# Editing an antibody Fv against a bacterial DUF2283 domain-containing protein

The binder covers a patch of strands on a bacterial DUF2283 domain-containing protein. Hydrophobic side chains lie exposed there, bordered by an acidic loop and a few basic residues.

Target: MVLADIQEYLKLIPAVNRSPQHAVWLTYDDEADALYVNFKKPSYATDSEMTDDDVIVRYEGEEVIGFTVLRASKRVKKSA

Starting Fv: VH: QITLKESGPTLVKPTQTLTLTCTVSGFSGPIGNIHWIRQPPGKALEWLGVILLLGDKVYNAAFMSRLTITKDNSKNQVVLTMNNMDPVDTATYYCARIRMRRNKLRYWGQGTLVTVSS VL: DIQMTQSPSSLSASVGDRVTITCKASQDIDDDLAWYQQKPGKAPKLLIYDATSRYTGVPDRFSGSGYGTDFTFTISSLQPEDIATYFCQQLDSYPLTFGQGTKLEIK

Here is the predicted structure of the unmutated complex.
Amino acid sequence: MVLADIQEYLKLIPAVNRSPQHAVWLTYDDEADALYVNFKKPSYATDSEMTDDDVIVRYEGEEVIGFTVLRASKRVKKSA
Amino acid sequence: QITLKESGPTLVKPTQTLTLTCTVSGFSGPIGNIHWIRQPPGKALEWLGVILLLGDKVYNAAFMSRLTITKDNSKNQVVLTMNNMDPVDTATYYCARIRMRRNKLRYWGQGTLVTVSS
Amino acid sequence: DIQMTQSPSSLSASVGDRVTITCKASQDIDDDLAWYQQKPGKAPKLLIYDATSRYTGVPDRFSGSGYGTDFTFTISSLQPEDIATYFCQQLDSYPLTFGQGTKLEIK
């Protein structure tokens, strides 16, 4: 990781600062082009649903415990 | 080298449930990004769905009411279940590992023909 | 869903001919397009990925071009072993979709 890479991670600050979540785990699966976002570990989903924007939302009961962004690389080509 | 092999029944009666297993060899670690695709005789390929690395699934809306994809990492297996089979579901069924971005690597199983008839 | 319209559905050509097959996507898929060769009773074999890149071990006579919605697959000099069905696949978005195929025969 070089210093320029750190600057890209600073772009997370606005989202983290506004979030009520205490922790966020991010995993990017390059092969599937999927970004996994989890707010809880361990993550034991009891239900999930796909949104119209190709996001899979995971629930434990009524609590959102994470989501998966499909076609993740396509989402950044129009905005930074 | 990763290889995929489909296994299961080759003859299913109408209304029965089809269960096919994709066994992944030559790979260590959690299994993911395994797609199921079928090809009716003489027709185009149809994508059925995918199971992702952490267990999330995406199904083709045309099949989602009767389709389930699961996996067992300890057995290196991905399982397709399709309920209420009909003669129009007669097809060769493939499992495949498909890279969605920079898709230069692609692994297909040999396929298994499933005939649905009385 | 993204429809892939492939043409022609069948094609007959002589050894040495230049063969051209097209796929049109119903919406912009960038370069997320693959071309496959499929022989009877066999699984599809990847020839071209990212619209223009030849897969490892694929002969130079096979090529692809296009970006966005209009894609072309070319065999520069047809060989007897090229008898097969060829089809495209888009990988831009789910559900993944395929062209209906072009059956290529030798005259």

Every structure and binding outcome here comes from computational prediction, not measurement. Binder residues carry H: or L: for the heavy or light chain, and target residues have no prefix. Numbering runs sequentially along each chain.

At the start, CDR-H2 lies across Tyr36, Met50 and Ile56, CDR-H3 meets the acidic loop at Asp30 and Glu31, and light-chain aspartates surround Lys74.

## Step 1: H:M100R

H:M100R, in CDR-H3, comes out ahead in the prediction and becomes the running best. Like methionine, arginine rests against Ala32 and makes a backbone hydrogen bond with Glu31. The neighboring arginines trade their salt bridges to Asp30 for ones to Glu31 and Asp33, so the benefit may be indirect.

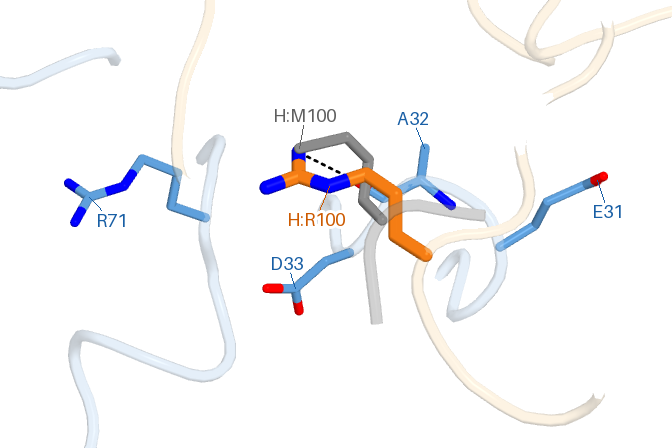
H:M100R near Glu31, Ala32 and Asp33, with the old side chain gray, the new one orange and target residues blue. Each close-up shows one of several predicted models, with close polar atoms joined by dashes; a bond that most other predictions lack is treated as absent in the text.

## Step 2: H:V58I/H:R99P

Predicted binding is stronger with H:V58I/H:R99P, and both are kept. In CDR-H2, valine touches only Met50, whereas the larger isoleucine also reaches Ile56 and Leu70. Proline gives up a salt bridge to Glu31 but stays against it, and may stiffen CDR-H3. Either edit could be responsible.

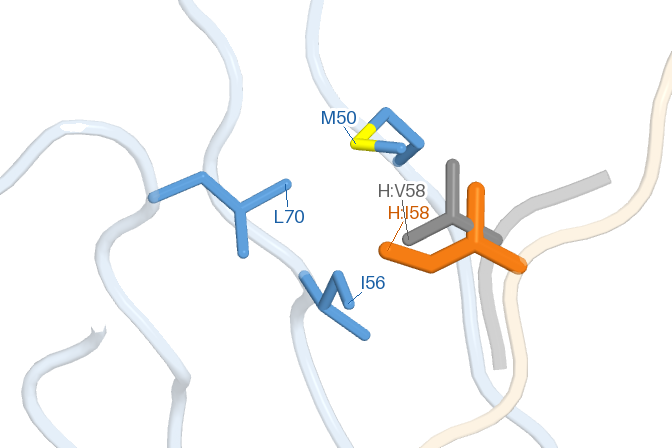
H:V58I with target Met50, Ile56 and Leu70.

## Step 3: H:D56W/L:D30Y

H:D56W/L:D30Y is computed to be strongly unfavorable. It removes two carboxylates: H:Asp56 in CDR-H2 pairs with Arg58 and hydrogen-bonds to Thr68, and L:Asp30 in CDR-L1 pairs with Lys74. The variant cannot be placed reliably, so its contacts are unknown.

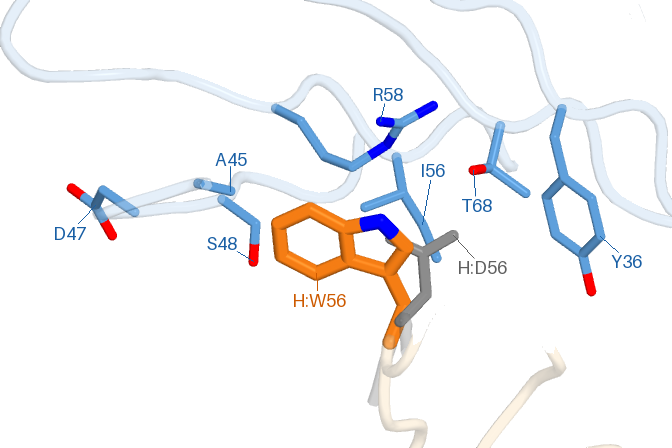
H:D56W amid target Tyr36, Ile56, Arg58 and Thr68.

## Step 4: L:D32E/L:D92Y

L:D32E/L:D92Y leaves predicted binding about the same, and the running best stands. Glutamate preserves the CDR-L1 salt bridge to Lys74. In CDR-L3, tyrosine exchanges its position's bridge to that lysine for packing against Arg71, apparently an even trade.

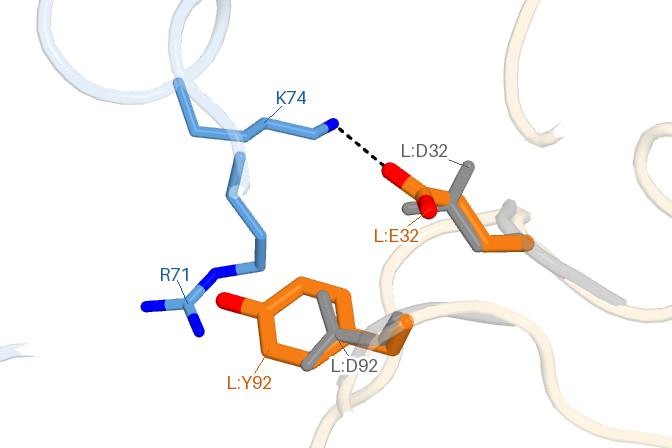
L:D32E and L:D92Y beside target Arg71 and Lys74.

## Step 5: H:L54M/H:R100F

The prediction for H:L54M/H:R100F is level with the running best. Methionine, in CDR-H2, keeps Tyr36 and adds Thr27. Phenylalanine retains the backbone bond to Glu31 and reaches Arg71. The added contacts bring no net gain, and a positive charge at H:100 seems dispensable.

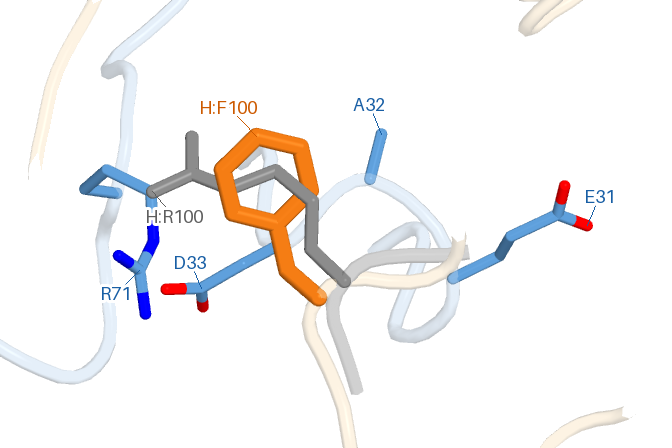
H:R100F with target Glu31, Ala32 and Arg71.

## Step 6: H:R102G/L:D30W

H:R102G/L:D30W is computed to be favorable, and both edits carry forward. Glycine drops the CDR-H3 arginine's salt bridge to Asp30, but H:Lys104 takes it over, perhaps because the loop can settle differently. Tryptophan lies against Lys74 where aspartate made a salt bridge.

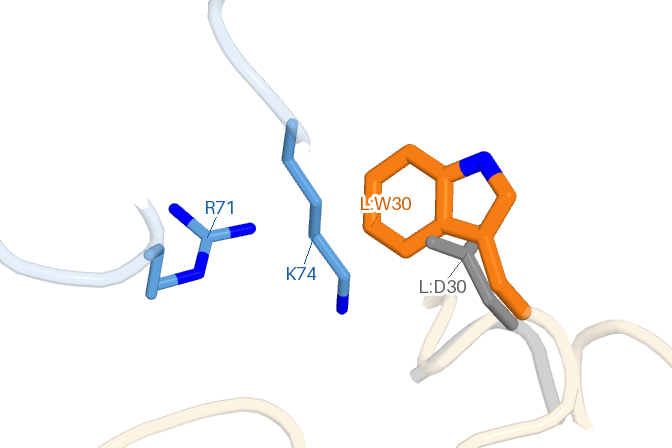
L:D30W near target Arg71 and Lys74.

## Step 7: H:L54Y/H:R100I

With H:L54Y/H:R100I, predicted binding hardly moves, and neither edit is kept. Tyrosine extends beyond Tyr36 to Tyr44 and Arg58, with a backbone bond to Ala45. Isoleucine keeps the bond to Glu31, which needs only the main chain. H:Lys104 loses its salt bridge, possibly offsetting any gain.

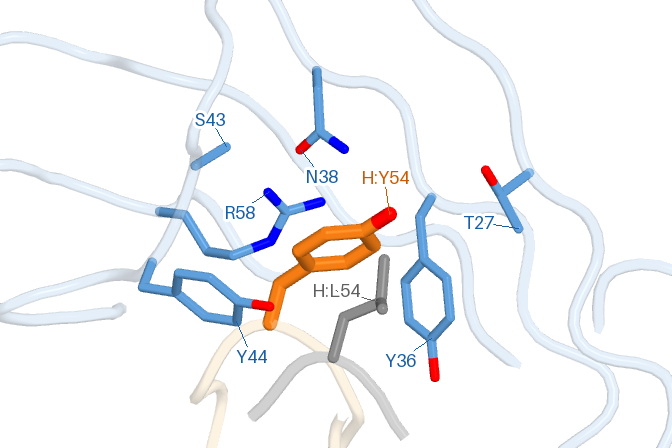
H:L54Y among target Tyr36, Tyr44 and Arg58.

## Step 8: H:D56K/H:P99D

H:D56K/H:P99D comes out far behind in the prediction. No dependable binding mode emerges, but the earlier geometry suggests repulsion at both sites: lysine replaces the acidic partner of Arg58, and aspartate lands beside Glu31.

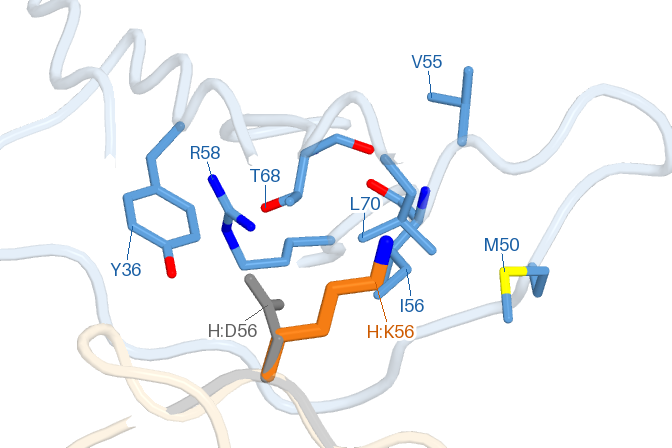
H:D56K laid onto the earlier design's pose, near target Ile56, Arg58 and Thr68.

## Step 9: L:D92E

L:D92E is computed to be neutral. In the running best, the aspartate bridges to both Arg71 and Lys74 and makes a backbone hydrogen bond with Arg71. The longer glutamate keeps only the Lys74 bridge, suggesting that those Arg71 contacts add little.

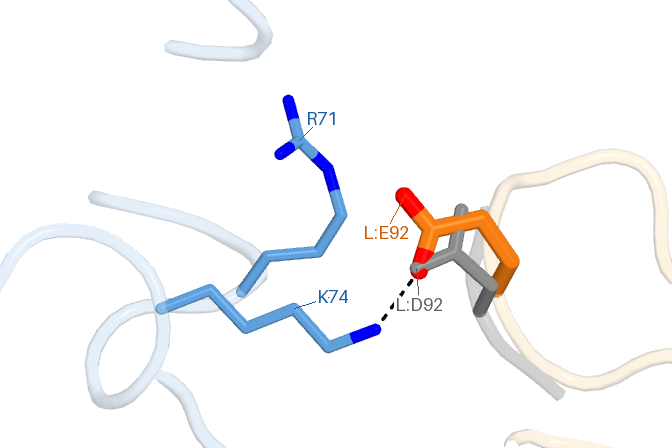
L:D92E with target Arg71 and Lys74.

## Step 10: H:L52V/H:P99R

Predicted binding is much weaker for H:L52V/H:P99R. Valine, in CDR-H2, still touches Tyr36 but may fill the space less well than leucine. The restored arginine pairs with Asp30, while H:Lys104 loses that bridge and H:Arg97 stops packing against Glu31. The two effects cannot be separated.

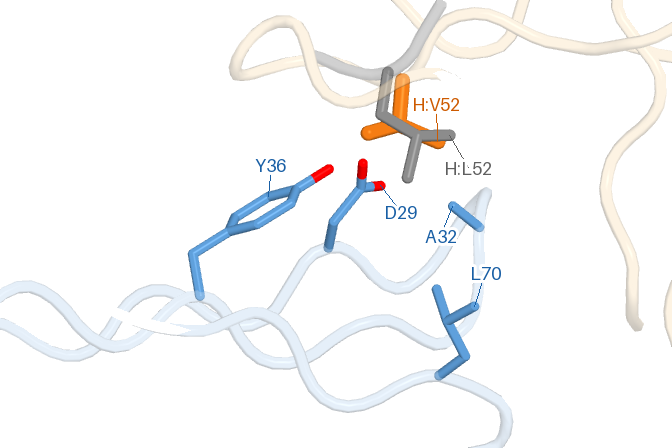
H:L52V near target Ala32, Tyr36 and Leu70.

## Step 11: L:W30D

The reversion L:W30D ties with the running best in the prediction, so tryptophan stays. A salt bridge to Lys74 replaces packing and seems to serve equally well. This points to H:R102G as the likelier source of the gain in step 6.

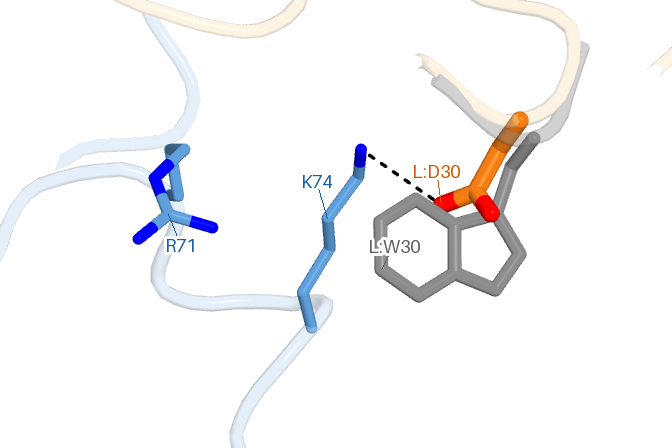
L:W30D beside target Arg71 and Lys74.

## Step 12: H:L53H/H:P99N

H:L53H/H:P99N is computed to be unfavorable. In CDR-H2, histidine abandons leucine's contact with Tyr36 and hydrogen-bonds to Asp29. Asparagine stays against Glu31, but H:Asn33 loses its hydrogen bond there and H:Lys104 its salt bridge. New contacts from H:Arg101 apparently fail to compensate.

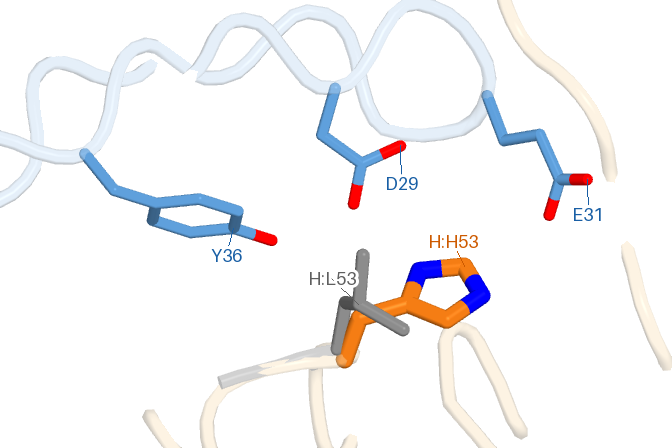
H:L53H with target Asp29, Glu31 and Tyr36.

## Step 13: H:L54W/L:Y94Q

The prediction puts H:L54W/L:Y94Q behind the running best. Tryptophan spreads from Tyr36 to Asn38, Ser43, Tyr44 and Arg58, while H:Leu52 leaves Tyr36 and H:Asn33 leaves Glu31. In CDR-L3, glutamine loses the tyrosine ring's contact with Leu70. Displaced neighbors or lost hydrophobic cover could each explain the drop.

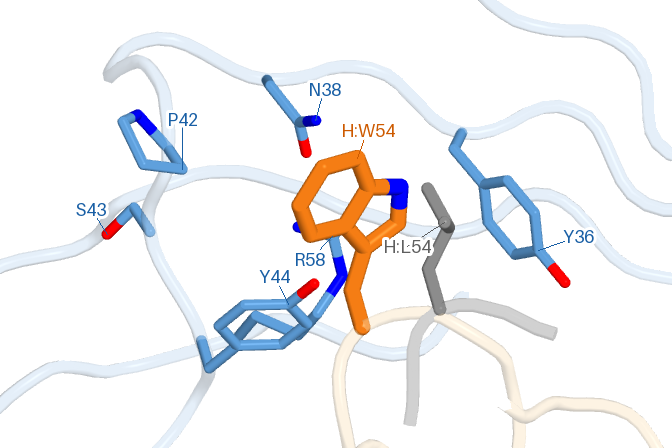
H:L54W among target Tyr36, Asn38, Tyr44 and Arg58.

## Step 14: H:L52I/H:L53K

H:L52I/H:L53K makes predicted binding much weaker. Both new residues still meet Tyr36, though H:Asn33 and H:Arg97 loosen their hold on Glu31. The contacts hardly explain so large a loss. Altered branching, or a charge against an aromatic surface, may contribute.

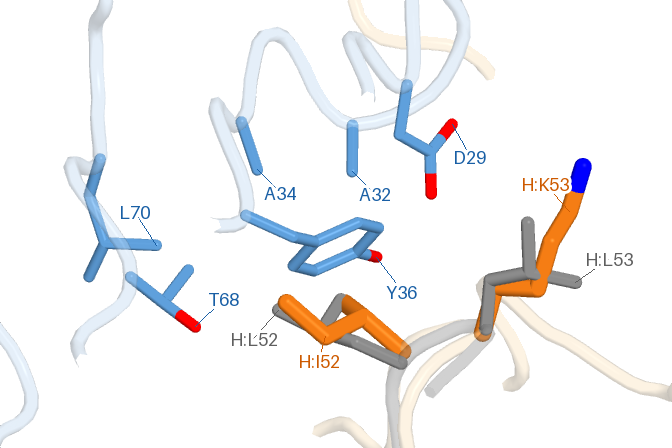
H:L52I and H:L53K near target Asp29, Ala32 and Tyr36.

## Step 15: H:L53F/H:R100K

No appreciable change is predicted for H:L53F/H:R100K, and the running best stands. Both edits conserve the chemistry: phenylalanine keeps a hydrophobic contact with Tyr36, and lysine repeats arginine's contacts with Glu31 and Ala32.

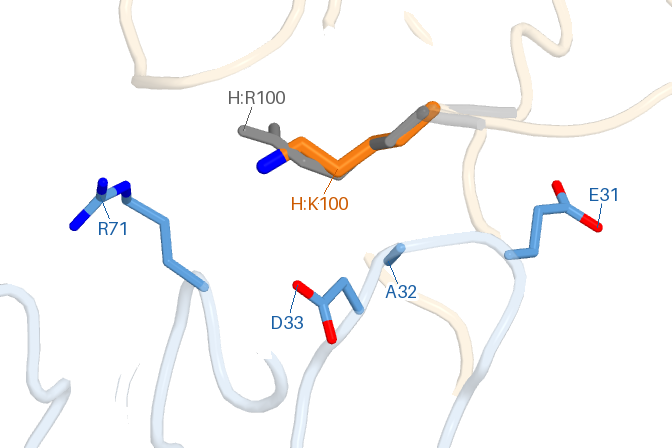
H:R100K beside target Glu31, Ala32 and Asp33.

## Step 16: H:G32H

H:G32H, in CDR-H1, comes out behind in the prediction. Glycine and histidine both merely graze Glu31, so the contacts offer no explanation. The loop may need glycine's small size or backbone freedom.

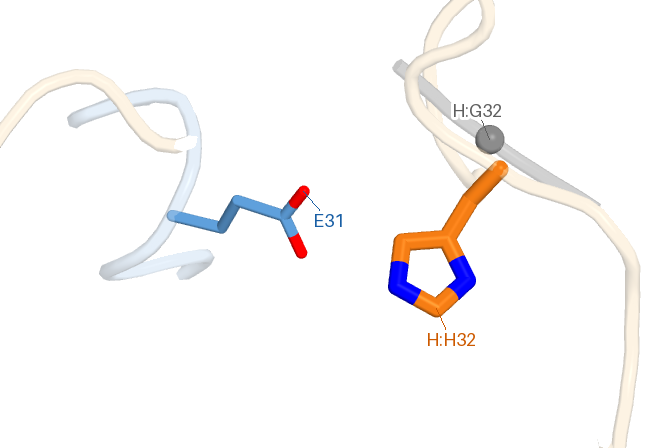
H:G32H with target Glu31.

## Step 17: H:L52W

H:L52W is computed to be highly unfavorable. Tryptophan keeps Tyr36 and reaches Ile56 and Leu70, but H:Ile58 and L:Tyr94 both lose Leu70. The bulky ring probably crowds out neighbors that already cover this patch well.

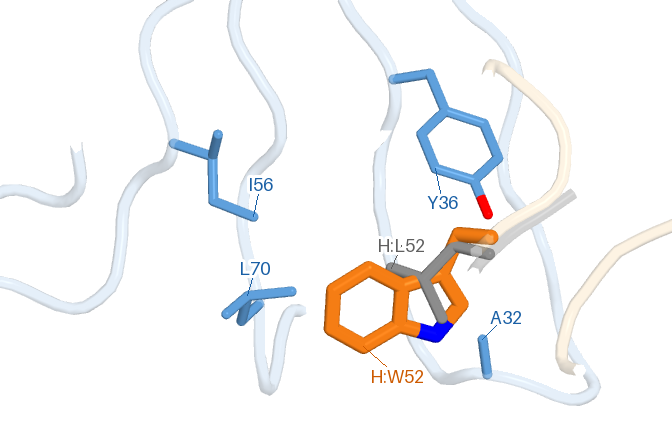
H:L52W amid target Tyr36, Ile56 and Leu70.

## Step 18: L:W30E

Predicted binding is essentially unchanged by L:W30E. Glutamate swaps the ring's packing for a salt bridge to Lys74, as aspartate does. Lysine offers both a hydrocarbon stem and a charged tip, which may be why either kind of partner suits it.

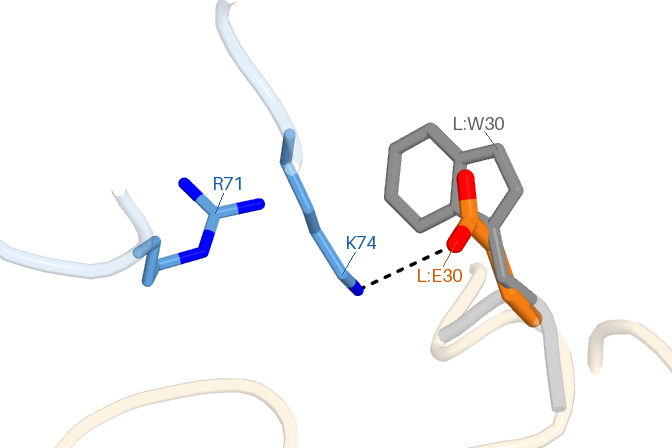
L:W30E near target Arg71 and Lys74.

## The final design

The overall best is the design from step 6, carrying H:V58I/H:R99P/H:M100R/H:R102G/L:D30W. It comes out far ahead of the start in the prediction, with a moderately confident interface.

Final Fv: VH: QITLKESGPTLVKPTQTLTLTCTVSGFSGPIGNIHWIRQPPGKALEWLGVILLLGDKIYNAAFMSRLTITKDNSKNQVVLTMNNMDPVDTATYYCARIPRRGNKLRYWGQGTLVTVSS VL: DIQMTQSPSSLSASVGDRVTITCKASQDIWDDLAWYQQKPGKAPKLLIYDATSRYTGVPDRFSGSGYGTDFTFTISSLQPEDIATYFCQQLDSYPLTFGQGTKLEIK

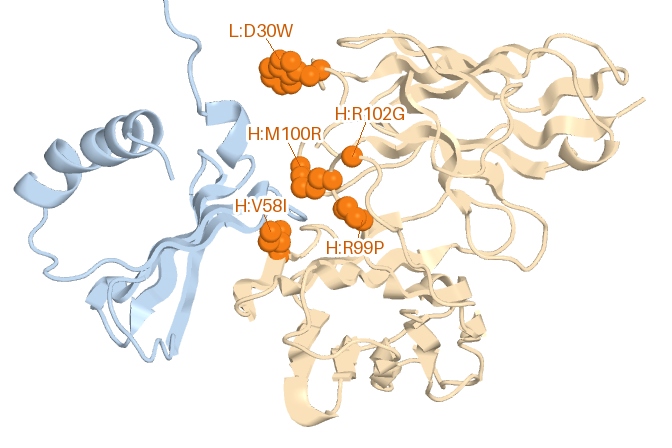
The final complex, with the target pale blue, the binder pale orange and side chains that differ from the start as orange spheres.

## What this target wants from a binder

Over Tyr36, Met50, Ile56 and Leu70, the predictions favor well-fitted hydrophobic side chains: leucine at H:52, leucine or phenylalanine at H:53, isoleucine at H:58 and tyrosine at L:94. H:54 appears to accept leucine, methionine or tyrosine. Aspartate at H:56 suits Arg58 and Thr68, and both variants lacking it fare very badly. Most of this evidence comes from paired edits, so individual assignments are inferences.

At the acidic loop, the favored arrangement has H:Asn33 and H:Arg97 on Glu31, H:Lys104 on Asp30, proline at H:99 and glycine at H:102. H:100 bonds through its backbone and tolerates varied side chains. Lys74 is met by acidic residues at L:32 and L:92, with some latitude, and by an acid or tryptophan at L:30.

The predictions argue against bulk at H:52 or H:32 and, less directly, against polar replacements at H:53 or L:94 and like charges facing Arg58 or Glu31. They also disfavor large side chains that gain contacts at their neighbors' expense.